# Side-chain changes in a nanobody directed at THEM4

The target was the acyl-coenzyme A thioesterase THEM4, represented by this sequence: MTDHTLSLQALAAPEGTCYGCGCSHPSGLHLQSHWDADGVHLVCRHSPDSTFIGWPGLVYGGLLAMLVDCHSNWTAMAYHYRNEGREPGSLPRIDCVTGTLNLTYLKPTPMGVELLLKARVEGEVGRKSRVICEVWAEDVLTVTADSVFVRVDTEKLKLKAHGQA

The starting nanobody (VHH) was: QVQLVESGGGLVQAGGSLRLSCAASGRTIRHYAMGWFRQAPGKERESVAAISHNGKATHYADSVKGRFTISRDNSKNTVYLQMNSLKPEDTAVYYCAARPGYVRLRPEYYLYWGQGTQVTVSS

Predicted structure:
């Protein structure tokens, strides 16, 4: 794919501070999600730092959950933006939060390879959106997820941010 | 892979109308934003019109706004460009293109392209 567009995170939330995907986090992972060529999936590629080791030679399972959570949430929001015919980051903002995060670890994920996350919305995009996500180590599917993301009121998100300051 | 084939081009007098069609195969276009582009001899390819995957958002170049209408029929896997009040400066090869996700206007953002259909507007 020769499309050099900014990631969904960069377009919609350049000020974001999430450890997993926040563009403005000083030391986070800066995960980047993009639409795949098939028009159905969003993709995120990530090579875990060697400090994320779990069992010898294997990626820490908790990191995989963080990757899946961030990429799946952005998949839900990307579907919302597309469904409304709007560019990511246009007003009014679309924000989702994790409702459920349900992972199945199928095989060990080896350290030292680039991971490919592929996610899609299953069924309708709505207040609750079901996201199916796969984690691939090269040609091996190592994790699947079937999760729910909940669209929240932009005003509620603003209130939470101010209330925590 | 999406294969796109344009049709409906031809020679037309200034002030006339043409309707271009873009038939897609290989994949349904319901997941893709679609665009019409054109290229005159010696010029760069430019955006003419674009439409979101569900048809809710459209965009037009200033030079064609009010004269051209983009539409889609996802059940027929086809995109259309209705061109009215044609001018000699509309003479170009017209291309249909597709991209995943949301609408963009610049050609470098489009992944699949048709071969083009010639539109010639005589004075």
């Amino acid at each position: 794919m020769t499309d050099h567009t900014l990631s969904l995170q960069a377009l919609a939330a350049p000020e974001g501070t999430c450890y997993g995907c926040g563009c403005s986090h000083p030391s986070g992972l800066h995960l980047q999600s993009h639409w795949d060529a098939d028009g159905v999936h969003l993709v995120c590629r990530h090579s875990p730092d060697s400090t994320f080791i779990g069992w010898p030679g294997l990626v820490y399972g908790g990191l995989l959950a963080m990757l899946v959570d961030c990429h799946s949430n952005w998949t839900a929001m990307a579907y919302h933006y597309r469904n409304e015919g709007r560019e990511p980051g246009s007003l009014p903002r679309i924000d989702c939060v994790t409702g459920t995060l349900n992972l199945t670890y199928l095989k060990p994920t080896p350290m030292g390879v680039e991971l490919l996350l592929k996610a899609r919305v299953e069924g309708e995009v709505g207040r609750k959106s079901r996201v199916i996500c796969e984690v691939w180590a090269e040609d091996v599917l190592t994790v699947t997820a079937d999760s729910v993301f909940v669209r929240v009121d932009t005003e509620k998100l603003k209130l939470k941010a101010h209330g925590q300051a | 892979q999406v294969q796109l084939v344009e049709s409906g081009g031809g020679l037309v007098q200034a002030g006339g109308s043409l309707r271009l069609s873009c038939a897609a195969s290989g994949r349904t276009i319901r997941h893709y934003a679609m665009g019409w582009f054109r290229q005159a001899p010696g010029k760069e390819r430019e955006s003419v019109a674009a439409i979101s995957h569900n048809g809710k958002a459209t965009h037009y170049a200033d030079s064609v706004k009010g004269r051209f209408t983009i539409s889609r029929d996802n059940s027929k896997n086809t995109v259309y460009l209705q061109m009215n009040s044609l001018k000699p400066e509309d003479t170009a090869v017209y291309y249909c293109a597709a991209r995943p996700g949301y609408v963009r206007l610049r050609p470098e953002y489009y992944l699949y392209w048709g071969q083009g259909t010639q539109v010639t507007v005589s004075s």

The site comprised the target's W35 to V40 loop, a helical stretch from R82 to E84 running into the G85 to P88 loop, and L11 on another helix. Numbering is sequential along each chain and follows no antibody scheme. Nothing was measured; all structures and outcomes are computed predictions. Each round changed two nanobody positions in the best design so far, the incumbent.

## CDR1 and CDR3 against the two loops

Round 1 changed Y to L at position 32 (CDR1) and Y to H at position 109 (CDR3). Y32 had hydrogen-bonded to the backbone of target A37 and D38 and lain against D38 and G39, while Y109 met target D3. The pair was predicted to be harmless but no improvement, and the incumbent stayed. L32 only grazed the loop and H109 made no lasting contact, so neither tyrosine appeared indispensable here.

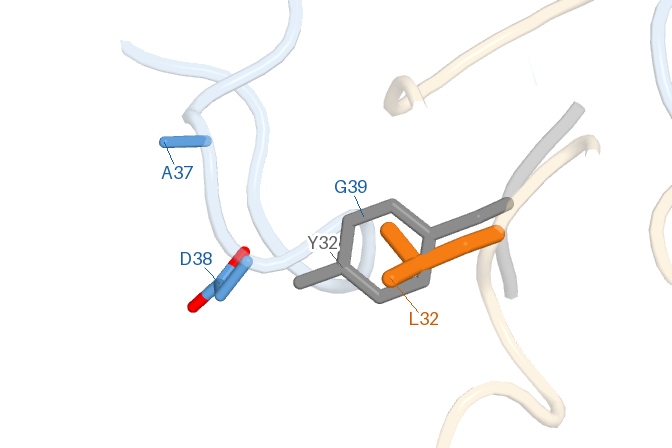
Y to L at position 32 beside target A37, D38 and G39, with the old side chain gray, the new one orange and target residues blue. Here and below, any dashes link polar atoms that lie close in one sampled model; the discussion ignores those that don't recur across predictions.

Round 2 combined R to S at position 30 (CDR1) with Y to F at position 102 (CDR3). R30 had no stable partner, whereas Y102 rested on target L11, E87 and P88. Predicted affinity rose, and both changes were kept. F102 held the same contacts and S30 remained free, suggesting that this patch could do without the hydroxyl, although the contacts did not explain the gain.

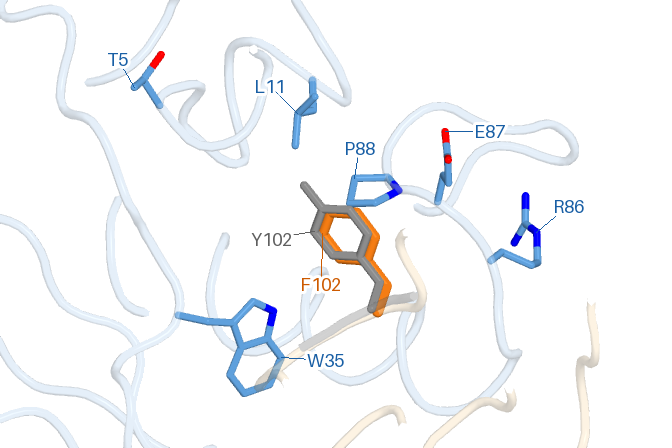
Y to F at position 102, near target L11, W35, E87 and P88.

Round 3 introduced N to D at position 54 (CDR2) and F to Q at position 102. N54 had hydrogen-bonded to the backbone of target N83, and F102 had covered target L11, E87 and P88. The variant greatly underperformed in silico and was dropped. It could not be placed reliably on the target. Aspartate lacks the amide's hydrogen-bond donor and glutamine lacks an aromatic face, so either loss may have mattered.

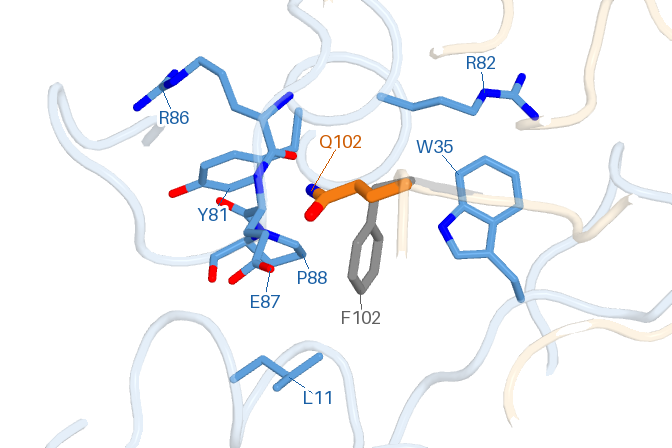
F to Q at position 102, overlaid on the earlier design's pose near target L11, W35, E87 and P88.

In round 4, CDR3 received R to K at position 104 and L to T at position 111. R104 had formed salt bridges with target D3 and E87, and L111 had leaned on target A37. Predicted affinity fell sharply, leaving the incumbent in place. No dependable binding geometry emerged. Keeping the positive charge did not protect this pair, perhaps because lysine bridges differently or because threonine offers less nonpolar surface.

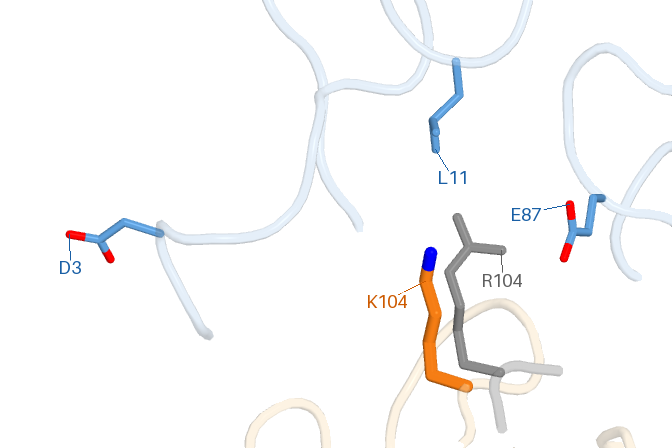
R to K at position 104, with target D3, L11 and E87.

## CDR2 and CDR3 around the helix end

Round 5 tried A to Y at position 57 (CDR2) and G to N at position 101 (CDR3). A57 had sat against target G85, and G101 had brushed target W35 and R82. The combination was predicted to be very harmful and was discarded. The modelled complex was uncertain, but both changes added bulk close to the target, making crowding plausible.

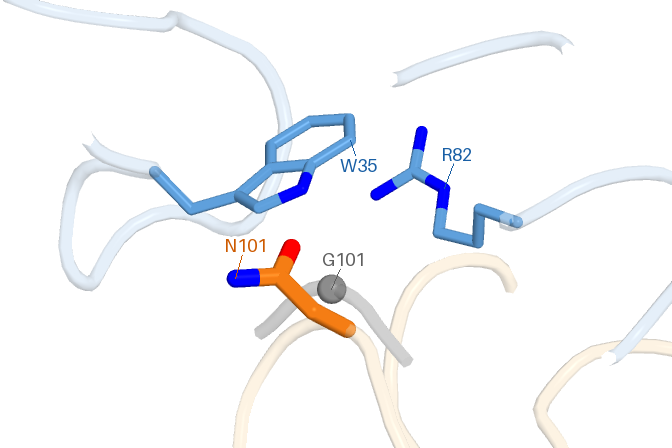
G to N at position 101, beside target W35 and R82.

Round 6 paired N to Q at position 54 with R to Y at position 104, replacing the residues bonded to target N83 and to target D3 and E87, respectively. This design underperformed in silico and was not kept. Q54 had no persistent contact, possibly because its longer side chain misplaced the amide. Y104 lay against target E87 but could form no salt bridge.

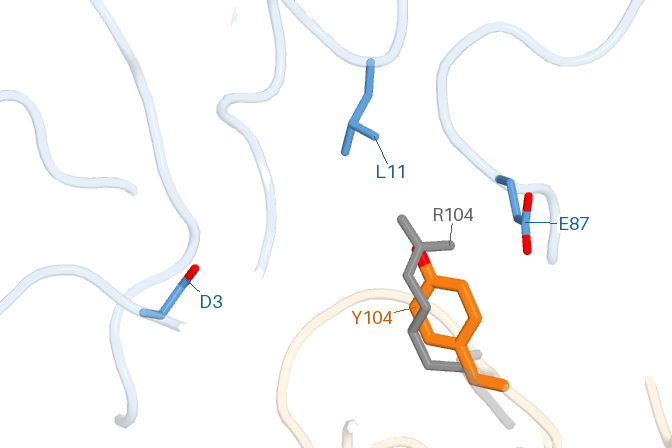
R to Y at position 104, with target D3, L11 and E87.

Round 7 changed F to Y at position 102 and Y to S at position 109. F102 had contacted target L11, E87 and P88, and Y109 by then rested on target H4. The variant outperformed the incumbent in silico and replaced it. Y102 kept the same partners and S109 only skimmed H4, while nanobody V103 and R104 gained packing against target G85 and E87, respectively. CDR3 may have settled more closely, though neither change could be credited alone.

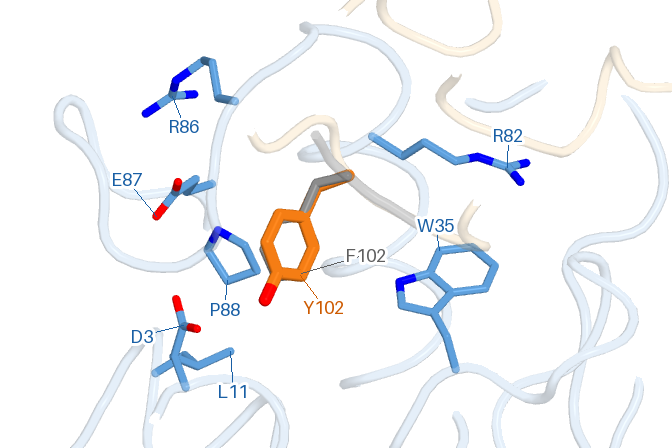
F to Y at position 102, among target L11, W35, E87 and P88.

Round 8 made N to S at position 54 and S to N at position 109. N54 had bonded to the backbone of target N83, and S109 had lightly touched target H4. A large fall in predicted affinity ruled the pair out. N109 packed against target D3 and hydrogen-bonded to its backbone, but S54 held no partner and nanobody V103 left target G85. The new bond apparently could not offset the losses at the helix end.

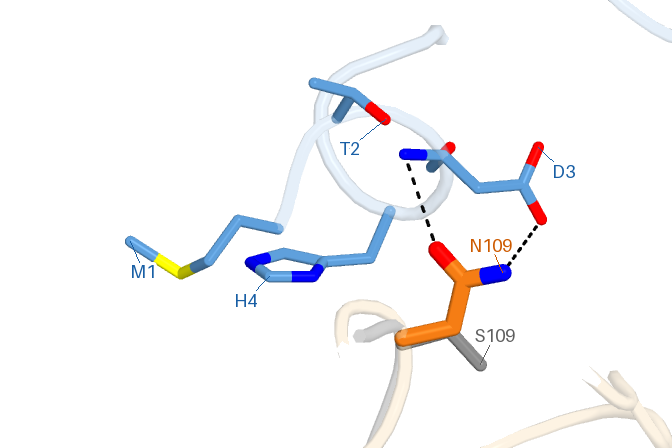
S to N at position 109, beside target M1, T2, D3 and H4.

## CDR3 and its neighbours at the L11 and P88 patch

Round 9 brought Y to W at position 102 and R to A at position 104. Y102 had lain on target L11, E87 and P88, while R104 bridged target D3 and E87 and packed against the latter. The pair was predicted to be helpful and was carried forward. W102 added target W35 to the tyrosine's partners, A104 made no stable contact, and nanobody V103 lost target G85. The broader indole ring probably suited this largely nonpolar patch, and the salt bridges were dispensable in its presence.

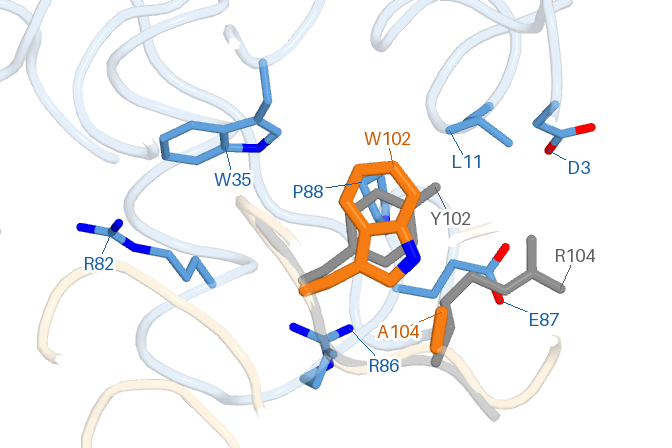
Y to W at position 102 and R to A at position 104, with target D3, L11, W35, E87 and P88.

Round 10 tested R to A at position 99 (CDR3) and W to Y at position 102. R99 had no regular target contact, whereas W102 spanned target L11, W35, E87 and P88. Predicted affinity fell steeply, and the incumbent stood. Y102 retained those partners and A99 had none, but nanobody Y32 stopped packing against target D38 and G39, and nanobody Y112 lost its bond to the backbone of target A37. R99 may have supported the binding loops from within, although the smaller ring could also have contributed.

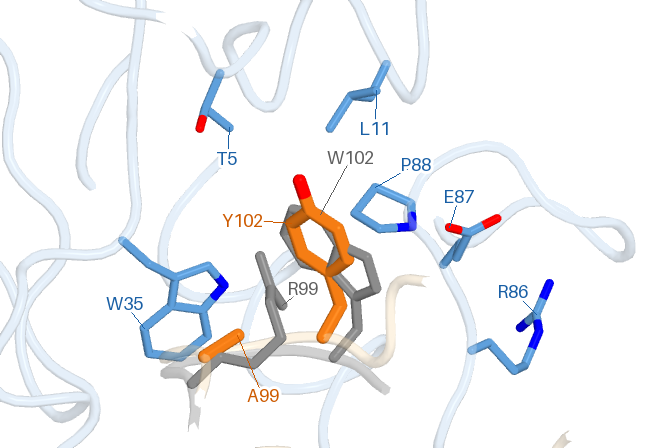
W to Y at position 102 and R to A at position 99, with target L11, W35, E87 and P88.

In round 11, CDR2 took S to Y at position 52 and H to W at position 53. S52 had grazed target G85, while H53 packed against target R82 and N83 and hydrogen-bonded to N83. The design underperformed severely in silico and was set aside. Its placement was unresolved; two large rings may have overfilled the space beside the helix end.

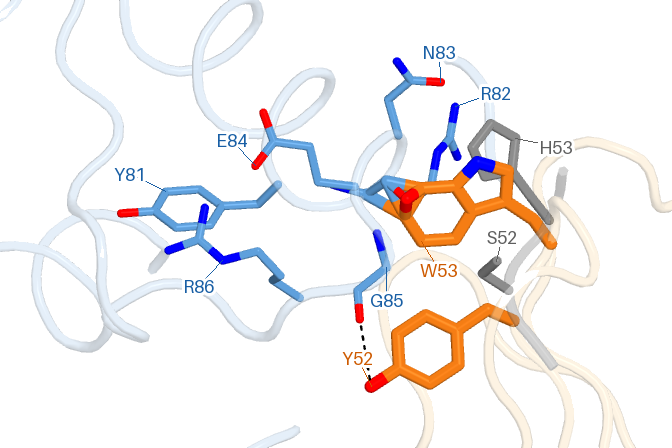
H to W at position 53 and S to Y at position 52, near target R82, N83 and G85.

Round 12 joined W to Y at position 102 with R to Y at position 106 (CDR3). W102 had covered target L11, W35, E87 and P88, and R106 had just reached target D3. These changes were predicted to be strongly harmful and were rejected. Y102 kept the patch, Y106 brushed target M1, and nanobody Y32 lost its packing against target D38. Together with round 10, this pointed to a preference for tryptophan without isolating it.

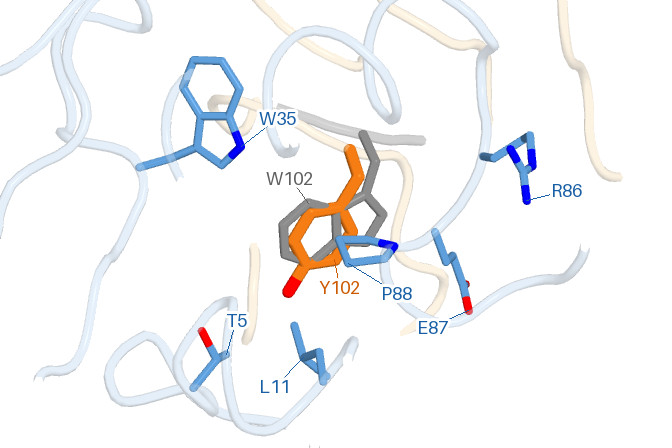
W to Y at position 102, near target L11, W35, E87 and P88.

## The W35 loop and the interface rim

Round 13 changed P to Q at position 100 and G to K at position 101, both in CDR3. P100 had rested on target W35 and D36, with G101 lightly touching target W35 and R82. Predicted affinity fell far below that of the incumbent, which remained. No trustworthy arrangement was found. Rigid proline followed by flexible glycine may have shaped the turn that presented nanobody W102.

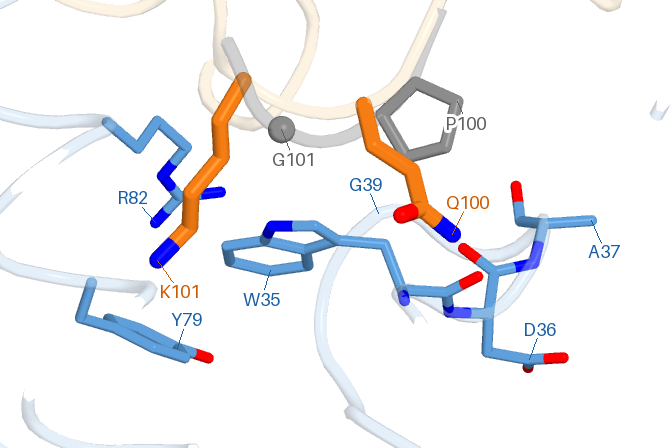
P to Q at position 100 and G to K at position 101, overlaid on the earlier design's pose near target W35, D36 and R82.

Round 14 combined Y to D at position 32 with P to A at position 100. Y32 had engaged target A37 to G39, and P100 target W35 and D36. The variant underperformed by a wide margin in silico and was dropped. D32 had no lasting contact, and A100 only skimmed the loop. Nanobody R27 lost its packing against target D38, and nanobody L111 and Y112 lost their contacts with target A37. Since leucine had been tolerated at position 32, repulsion from target D36 and D38, or the missing proline, seemed a likelier cause than loss of the aromatic ring alone.

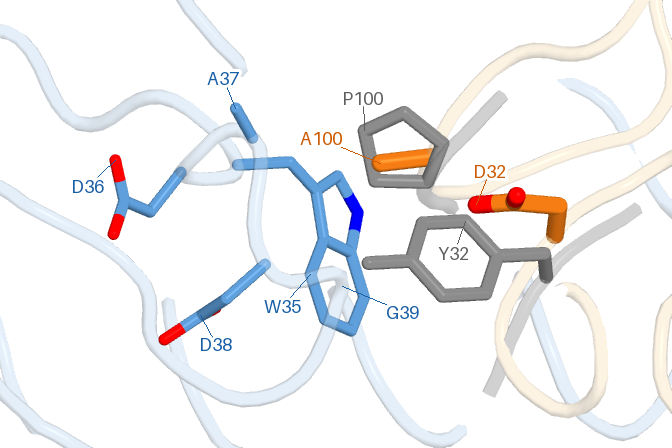
P to A at position 100 and Y to D at position 32, along target W35 to G39.

Round 15 introduced Y to G at position 32 and S to R at position 52. Y32 had held target A37 to G39, while S52 scarcely met target G85. The pair was predicted to be highly harmful and was not adopted. With no reliable complex to inspect, a gap at one loop and crowding at the other remained conjectures.

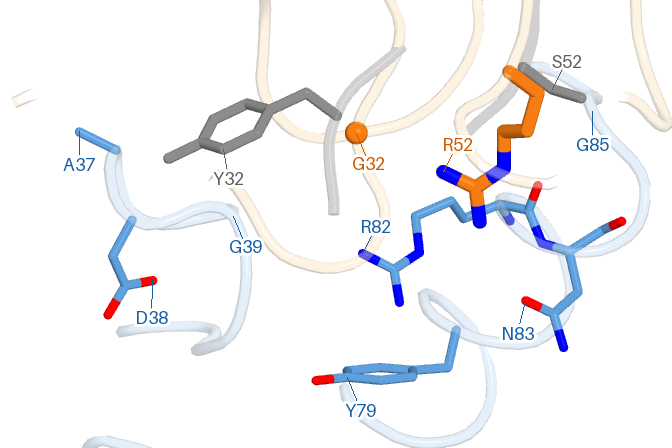
Y to G at position 32 and S to R at position 52, overlaid on the earlier design's pose near target A37, D38, G39 and G85.

Round 16 made A to L at position 104 and S to Y at position 109. A104 had no stable partner, and S109 had grazed target T2. Predicted affinity rose, and the variant became the incumbent. Neither new side chain contacted the target consistently, but nanobody V103 regained target G85, suggesting an indirect effect on the shape of CDR3.

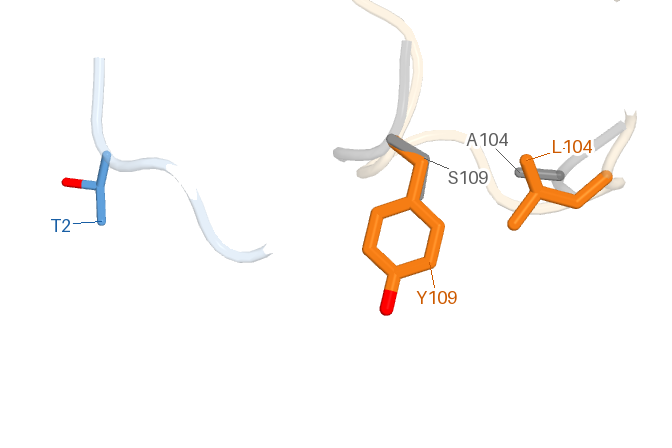
S to Y at position 109 and A to L at position 104, with target T2.

## The interface as a whole

The round 16 design was the best overall, far outperforming the start in silico with a confidently predicted interface. Its net changes were R to S at position 30, Y to W at position 102 and R to L at position 104, giving: QVQLVESGGGLVQAGGSLRLSCAASGRTISHYAMGWFRQAPGKERESVAAISHNGKATHYADSVKGRFTISRDNSKNTVYLQMNSLKPEDTAVYYCAARPGWVLLRPEYYLYWGQGTQVTVSS

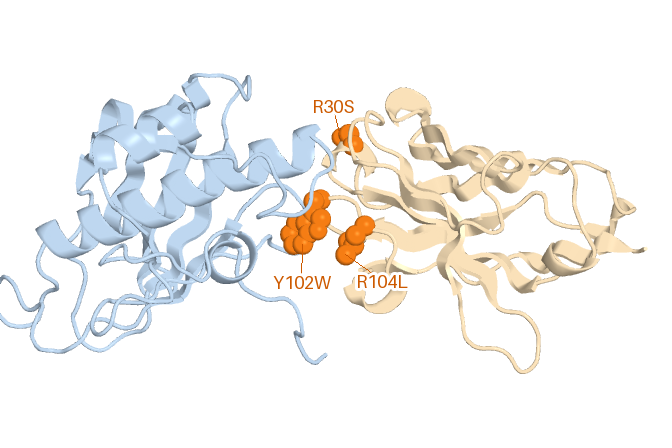
The final complex, with the target pale blue, the nanobody pale orange and side chains differing from the start as orange spheres.

Although every change was tested in a pair, the predictions favored a large aromatic residue, preferably tryptophan, at nanobody position 102, against target L11, W35 and R86 to P88. At target R82 to G85, they favored hydrogen-bonding H53 and N54 and compact A57 and V103 on the nanobody. The target's W35 to V40 loop was held by nanobody R27, H31, Y32, P100 and L111, with leucine tolerated at position 32. Positions 104 and 109 needed no direct contact in the best design. The predictions disfavored pairs that added bulk at positions 52, 53, 57 or 101, replaced N54, R99 or P100, or put aspartate or glycine at position 32.